# An antibody Fv against a pirin C-terminal domain-containing protein

The target was a pirin C-terminal domain-containing protein from Gammaproteobacteria, possibly represented here by a single domain.

Target sequence: MRKTFEFEVKGHNVKITNSWFSGAKLYVNGDLKDTDKTRVARGDVALLATNLGEAGFLQIKPLSTPFTVEMDAYLVVGNNSEHVYSSHKQLNQ

The site lay mostly on strands, within the stretches Tyr27 to Asp36 and Ala46 to Gln59. The binder was an antibody Fv, its heavy and light chains each numbered sequentially.

Starting design: VH: QVQLQESGAELVRPGASVKLSCKASGYTFTHYIMNWVKQRPGQGLEWIGNIFPFKGRINYNQKFKDKATLTVDKSSNTAYIQLSSPTSEDSAVYYCTREDYGFRYWGQGTTLTVSA VL: DIQLTQSPALMSASPGEKVTMTCSASSSVGYIYWYQQKPRSSPKPWIYLTSNLASGVPARFSGSGSGTSYSLTISSMEAEDAATYYCQQGSSSPYTFGGGTKLELK

Co-folded model of the target and the binder:
């Protein structure tokens, strides 16, 4: 099973793919930035991350459910962390 | 003022393990992936691998997985590459480079010479 | 692995000439990066995300392309442009570089 998550943050195109055999892969503007092969994610650890230059530090917190995986993304700038994407929650934007 | 300061030139005998360093300054060390690139004299560039200090993730080019060991010391903002069992094929300039939009910041390079 | 093939491997140009060099990928990539390297120096970022000039790069340089076909163009050759140029992809691990195009002043 393979699932793809796509969103934009501060002008950057972000794509996350997740599969049983390849694990999770984080792409920014088509470049592979990070990978993670954790089998069960609890939603509280940034298992994928990358810097978006001056825009900030992007953190991805995967959450495993019995049937699929969900993704939450946070953009860290200085001491602030903003929830910028969720595949399973509605965000106030 | 991002700076990557690499260790000095090394001359080693075949088989004698060597460890090269790259000290980073001017940015948050844990937030950026550090890459290592090899360049043999008169030849092109080869990506060896990278290390992400934030989570300790290491990716190797399969060509180098039995040759190179990447580590970091977060307390000193320093990245290391250790080369095992060096041969003449390992004689090259080794660069550390920080990824941002591509390989944006480069160290000055460390020349490694493996004696015959 | 994504192989990047640069053409030509070696070229010469007189001051004022238009220069175009190419970088072909063995499979589709998102963006290409270009680096300039002169003897005894580290590579310098030159073009990022296919078409954006790095800081300090003269406006006579441009980059273009998509998919598997990319190019670097100098609208009017200057003596200081003599160098080796490398393309690089970060879409797939391992990251790979082209073999380089050495540009000489004629």
């Amino acid at each position: 099973m393979r699932k793809t998550f796509e969103f934009e943050v501060k002008g950057h195109n972000v794509k996350i793919t997740n599969s049983w055999f390849s694990g999770a892969k984080l792409y920014v503007n088509g470049d592979l930035k990070d990978t993670d092969k954790t089998r069960v994610a609890r939603g509280d650890v940034a298992l994928l991350a990358t810097n978006l230059g001056e825009a900030g530090f992007l953190q991805i917190k995967p959450l495993s459910t019995p049937f699929t995986v969900e993704m939450d993304a946070y953009l860290v700038v200085g001491n602030n962390s903003e929830h910028v994407y969720s595949s399973h929650k509605q965000l106030n934007q | 003022q991002v700076q990557l300061q690499e260790s000095g030139a090394e001359l080693v005998r075949p088989g004698a393990s060597v460890k090269l360093s790259c000290k980073a300054s001017g940015y948050t060390f844990t937030h950026y992936i550090m890459n290592w690139v090899k360049q043999r004299p008169g030849q092109g560039l080869e990506w060896i691998g990278n290390i992400f200090p934030f989570k300790g993730r290491i990716n190797y080019n399969q060509k180098f997985k039995d040759k190179a060991t990447l580590t970091v010391d977060k307390s000193s903002n320093t990245a290391y590459i250790q080369l095992s069992s060096p041969t003449s094929e390992d004689s090259a300039v080794y660069y550390c480079t920080r990824e941002d939009y591509g390989f944006r910041y480069w160290g000055q390079g460390t020349t490694l010479t493996v004696s015959a | 692995d994504i192989q990047l093939t640069q053409s030509p491997a070696l070229m010469s140009a007189s001051p004022g000439e238009k220069v175009t060099m190419t970088c072909s990928a063995s499979s589709s990539v998102g963006y290409i990066y270009w680096y300039q390297q002169k003897p005894r120096s580290s590579p310098k970022p030159w073009i990022y995300l296919t078409s954006n000039l790095a800081s300090g790069v003269p406006a006579r340089f441009s980059g273009s392309g998509s998919g598997t076909s990319y190019s670097l163009t100098i609208s009017s050759m200057e003596a200081e442009d003599a160098a080796t140029y490398y393309c690089q992809q970060g879409s797939s691990s391992p990251y790979t570089f082209g073999g380089g195009t050495k540009l000489e002043l004629k």

Each trial made one or more replacements in the current lead, the best design up to that point. All structures and binding changes described here were computed, not measured.

## The CDR3 loops and heavy CDR1

Introduced into the starting design, light Gly90Arg produced a predicted gain in binding. The arginine kept glycine's backbone hydrogen bond with target Leu32 and added packing and a salt bridge to target Asp31. That pairing apparently outweighed the nearby positive charge of target Lys33, and the variant became the current lead.

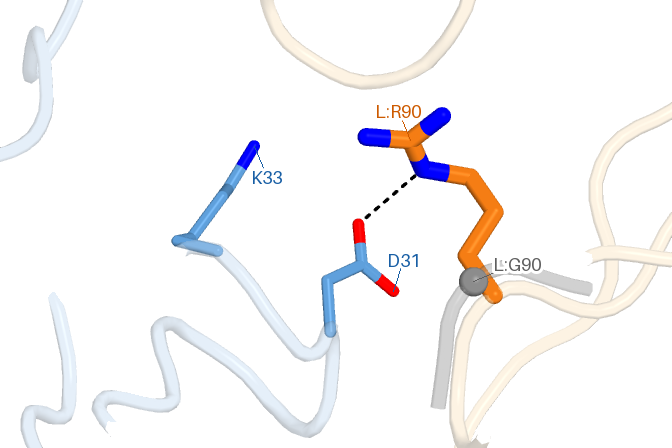
Light Gly90Arg beside target Asp31 and Lys33, with the old side chain gray, the new one orange and target residues blue. Each close-up shows one of several predicted models, with close polar atoms joined by dashes; some don't hold up in repeat predictions, and the text doesn't count them.

Bearing heavy Tyr32Phe, the binder was predicted to bind with about the same strength. Phenylalanine still rested against target Asn51 but lost the hydrogen bond to it, suggesting that the hydroxyl contributed little. Tyrosine was retained.

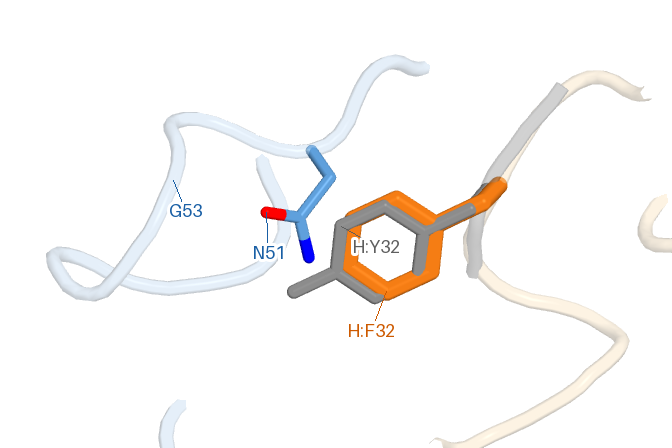
Heavy Tyr32Phe with target Asn51 and Gly53.

Set against the current lead, heavy Tyr32Arg was essentially indistinguishable in modelled binding. Arginine reproduced both the packing and the hydrogen bond at target Asn51. Its charge brought no evident advantage, and it was not adopted.

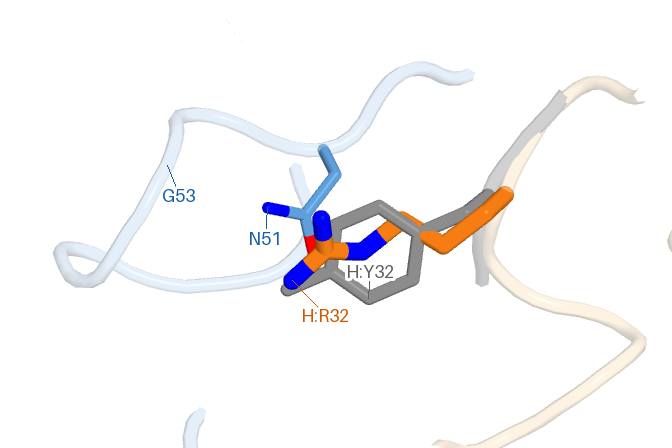
Heavy Tyr32Arg with target Asn51 and Gly53.

Following heavy Tyr101Lys, predicted affinity increased. Tyrosine had leaned on target His12 and hydrogen-bonded to it, whereas lysine found no lasting partner, so the contacts did not explain the improvement. The lysine was carried forward.

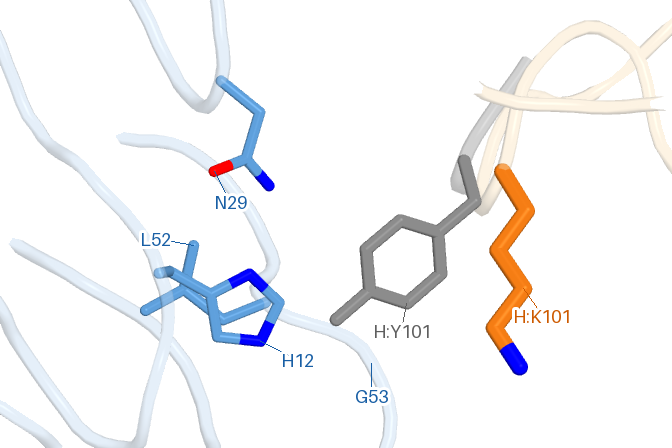
Heavy Tyr101Lys with target His12, Asn29, Leu52 and Gly53.

Heavy His31Asn + light Arg90Gly amounted to a predicted loss for binding and was dropped. Asparagine lay against target Phe57 as histidine had, while glycine gave up the packing and salt bridge at target Asp31. This reversal of the first trial was the likelier cause.

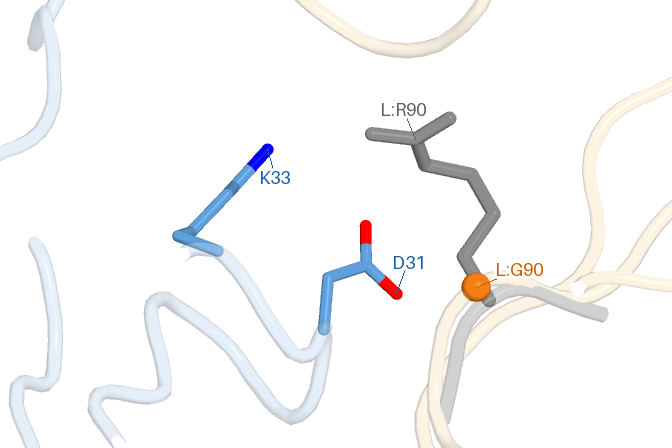
Light Arg90Gly with target Asp31 and Lys33.

Binding was computed for heavy Tyr32His, which neither helped nor hurt appreciably. The smaller ring preserved the hydrogen bond and packing with target Asn51, again suggesting a tolerant position. The current lead stood.

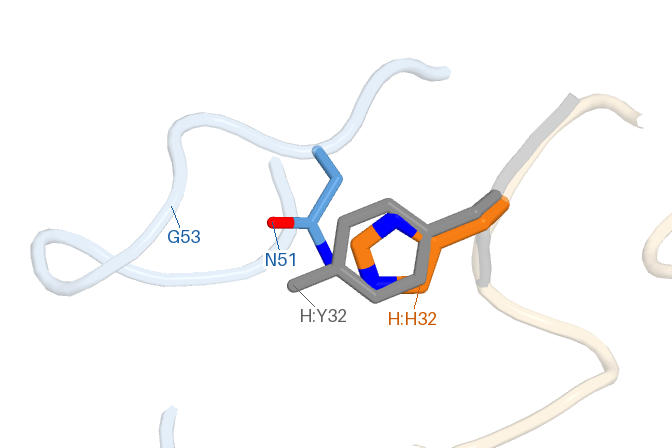
Heavy Tyr32His with target Asn51 and Gly53.

## The surface around target Ala49 and Phe57

Introduced into the current lead, heavy Phe52Ile + heavy Glu99Pro produced a large loss in predicted binding and was discarded. Phenylalanine had spanned target Asp34, Ala49 and Phe57, but isoleucine reached only Asp34. Glutamate had merely grazed target Lys33, and proline made no stable contact.

Elsewhere, heavy Phe54 left target Ala49 and heavy Lys55 lost its bond to the target Thr35 backbone. New contacts from heavy Arg57 to target Asp36 and from light Ser91 to the target Gly30 backbone evidently did not compensate. Lost aromatic packing, a loop constrained by proline, or both could have been responsible.

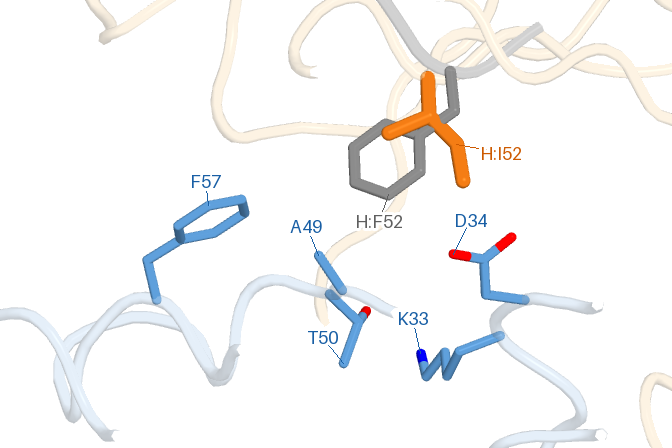
Heavy Phe52Ile with target Lys33, Asp34, Ala49, Thr50 and Phe57.

Bearing heavy His31Asn alone, the binder had about the same predicted affinity, and histidine stayed. Contact with target Phe57 persisted, and heavy Arg57 gained a hydrogen bond to the target Lys33 backbone. This supported attributing the earlier loss with this asparagine to its partner, light Arg90Gly.

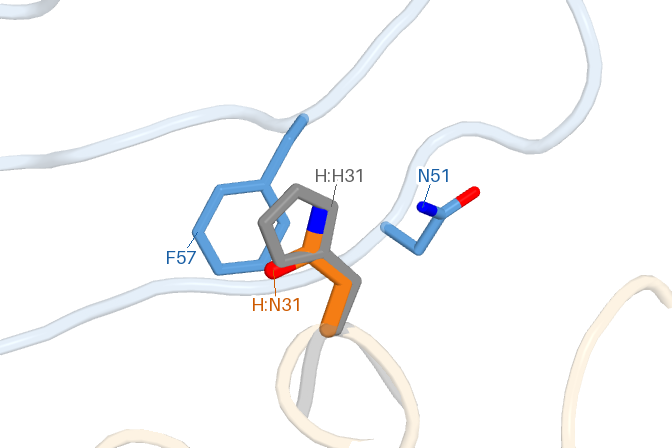
Heavy His31Asn with target Asn51 and Phe57.

Compared with the current lead, heavy Phe52Tyr was inferior in modelled binding and was set aside. The ring still covered target Asp34, Ala49 and Phe57, tyrosine added hydrogen bonds to the backbone of target Ala49 and Thr50, and heavy Arg57 gained packing on target Asp34. These contacts did not account for the decline, although burying a hydroxyl may have cost more than its bonds returned.

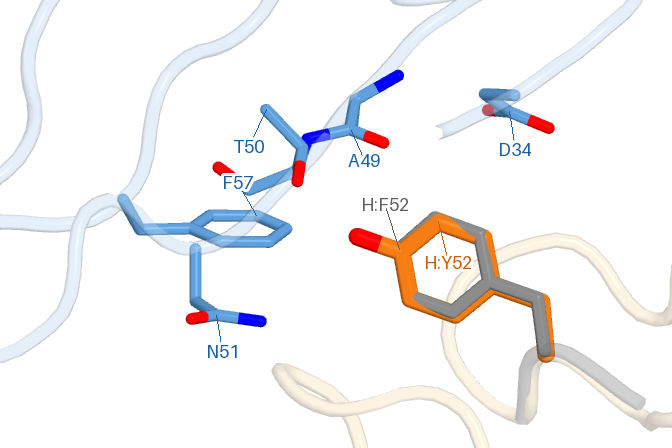
Heavy Phe52Tyr with target Asp34, Ala49, Thr50, Asn51 and Phe57.

Following heavy Tyr32Arg + heavy Phe52Trp, predicted affinity fell sharply, and the pair was rejected. The original residues had engaged target Asn51, Asp34, Ala49 and Phe57, but the variant could not be placed reliably on the target. Since the arginine alone had been tolerated, suspicion fell on tryptophan's bulk, though a joint effect remained possible.

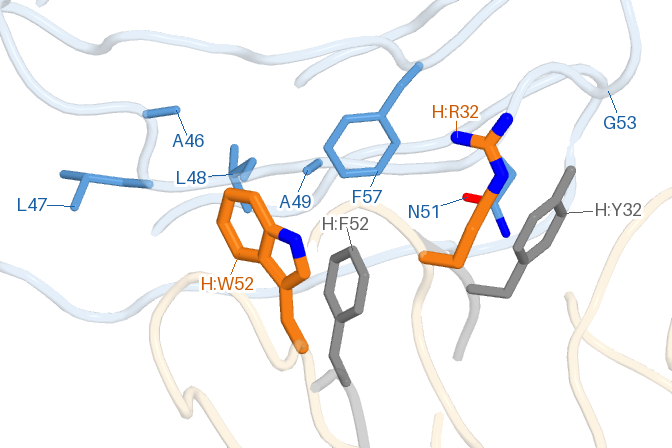
Heavy Tyr32Arg + heavy Phe52Trp with target Ala46 to Ala49, Asn51, Gly53 and Phe57.

## Target Asp34 and its neighbours

Heavy Ile33Tyr + heavy Lys55Phe represented a predicted gain for binding. Isoleucine had only brushed target Lys33, whereas tyrosine packed against target Asp34 and hydrogen-bonded to it. Removing the lysine sacrificed its packing and salt bridge with that aspartate and its bonds to the backbone of target Thr35 and Leu47. In exchange, phenylalanine lay along the nonpolar run of target Ala46, Leu47, Leu48 and Ala49.

Heavy Phe54 withdrew from both alanines, while heavy Arg57 gained packing on target Asp36 and a bond to the target Leu47 backbone. Polar and nonpolar groups seemed better matched overall, but neither replacement could be credited alone. Both entered the current lead.

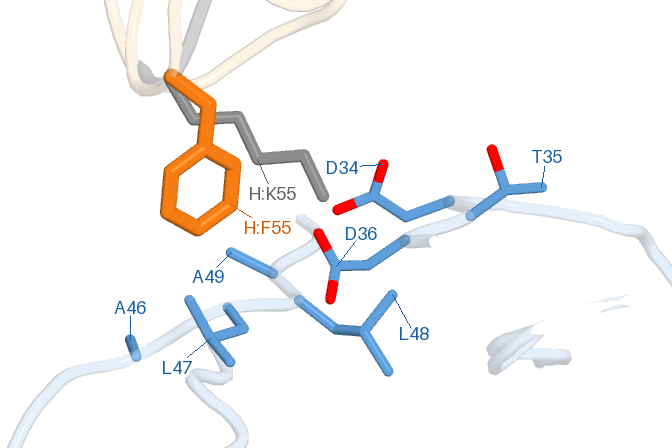
Heavy Lys55Phe with target Asp34 to Asp36 and Ala46 to Ala49.

Introduced together, heavy Phe54Arg + heavy Arg57Tyr produced a large predicted loss, with no trustworthy bound arrangement, and were not kept. The phenylalanine had rested on target Phe57. The original arginine had formed salt bridges with target Asp34 and Asp36 and bonded to the backbone of target Thr35 and Leu47. Placing charge by an aromatic ring while removing it from an acidic patch plausibly mismatched both, though the effects were not separated.

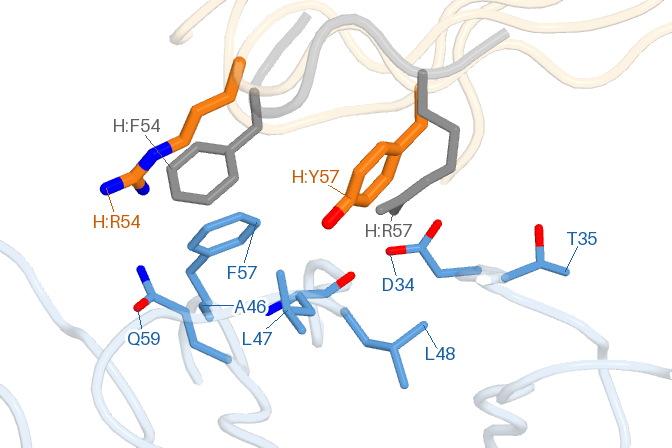
Heavy Phe54Arg + heavy Arg57Tyr laid onto the earlier design's pose, with target residues including Asp34, Thr35, Leu47 and Phe57.

## Light CDR3 along the target strand

Bearing light Ser93Asn + light Tyr95Arg, the binder was expected to bind about as strongly as before. Asparagine settled against target Leu32, which serine had scarcely reached, and arginine maintained tyrosine's hydrogen bond to that residue's backbone. The added packing seemed to matter little, and neither replacement was adopted.

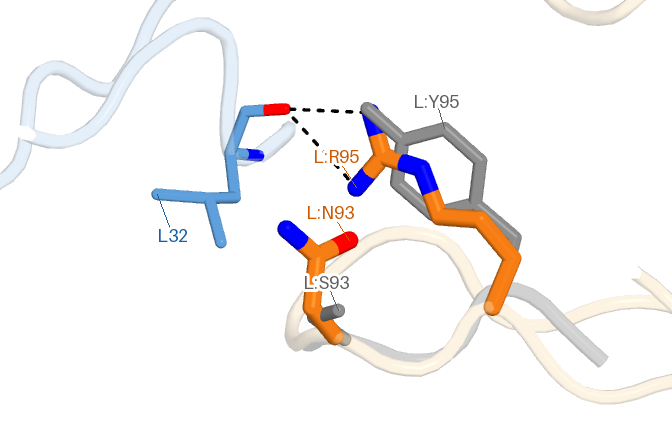
Light Ser93Asn + light Tyr95Arg with target Leu32.

Set against the current lead, light Arg90Pro was inferior in predicted binding. Proline kept the backbone bond with target Leu32 and the packing on target Asp31, but could not form the salt bridge. Heavy Glu99 paired with target Lys33 while approaching the like charge of Asp31, and light Tyr95 gained packing on Leu32. As with glycine, the missing positive charge was the likely weakness, and arginine remained.

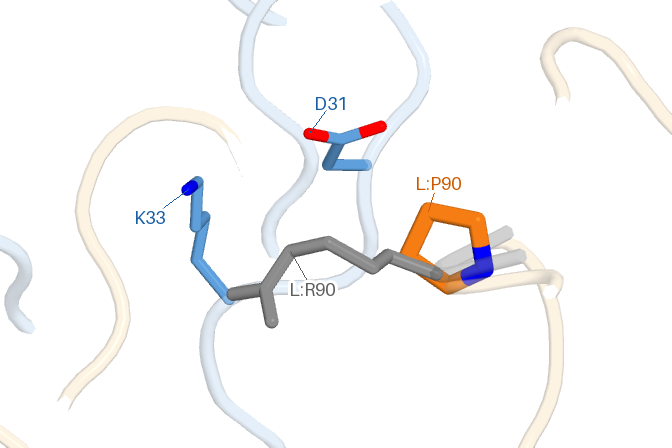
Light Arg90Pro with target Asp31 and Lys33.

## Heavy CDR1 opposite target Asp34 and Phe57

Following heavy Tyr33Trp, computed affinity decreased. Tryptophan still lay against target Asp34 but hydrogen-bonded to the target Lys33 backbone instead. Heavy Arg57 also lost its packing on target Asp36, and heavy Asn59 its bond to target Thr35. The larger ring may have disturbed its neighbours while serving the aspartate less well, and tyrosine was kept.

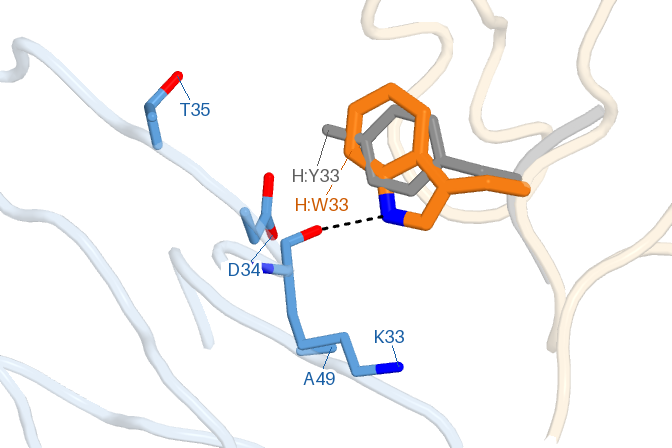
Heavy Tyr33Trp with target Lys33, Asp34, Thr35 and Ala49.

Binding was computed again for heavy His31Asn, now in the updated lead, where it made no clear difference. Either side chain touched target Phe57, and a new salt bridge between heavy Glu99 and target Lys33 brought no apparent benefit. Histidine was retained.

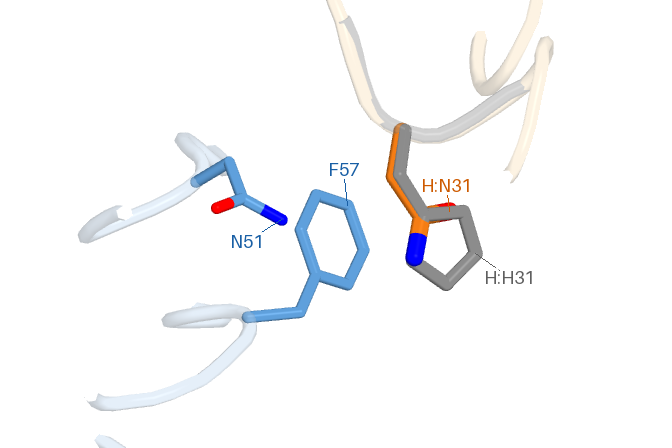
Heavy His31Asn with target Asn51 and Phe57.

## The interface as a whole

The best design carried light Gly90Arg with heavy Ile33Tyr + Lys55Phe + Tyr101Lys. It was predicted to bind far better than the starting design, and its interface was modelled with confidence.

Final design: VH: QVQLQESGAELVRPGASVKLSCKASGYTFTHYYMNWVKQRPGQGLEWIGNIFPFFGRINYNQKFKDKATLTVDKSSNTAYIQLSSPTSEDSAVYYCTREDKGFRYWGQGTTLTVSA VL: DIQLTQSPALMSASPGEKVTMTCSASSSVGYIYWYQQKPRSSPKPWIYLTSNLASGVPARFSGSGSGTSYSLTISSMEAEDAATYYCQQRSSSPYTFGGGTKLELK

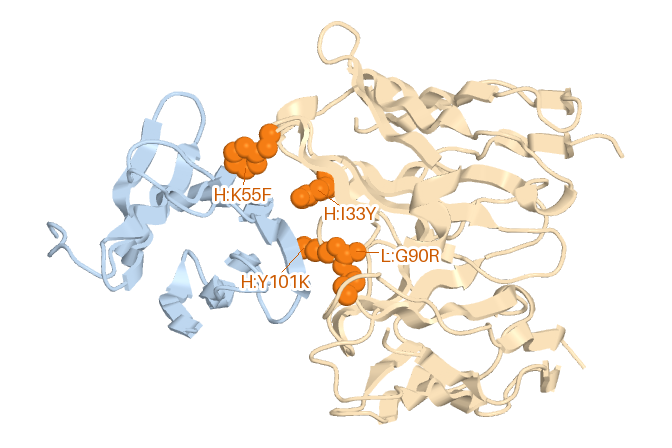
The final complex, with the target pale blue, the binder pale orange and side chains that differ from the start as orange spheres.

The predictions favored positive charges and hydrogen-bond donors opposite the target's aspartates: light Arg90 and light Tyr33 at Asp31, heavy Tyr33 at Asp34, and heavy Arg57 across Asp34 and Asp36. Over the nonpolar surface of target Ala46 to Ala49 and Phe57, they favored phenylalanines at heavy 52, 54 and 55. Heavy 54, 55 and 57 were changed only in pairs, however, and light 33 was never varied. Lysine was preferred to tyrosine at heavy 101 for reasons that remained unclear, while heavy 31 and 32 and light 93 and 95 tolerated the alternatives tried.

The changes to avoid, by the same predictions, were removing the charge at light 90, enlarging heavy Tyr33 to tryptophan, and giving up heavy Phe54 and Arg57 together. Heavy Phe52 appeared especially exacting, since every variant that replaced it fared worse, even one that added hydrogen bonds.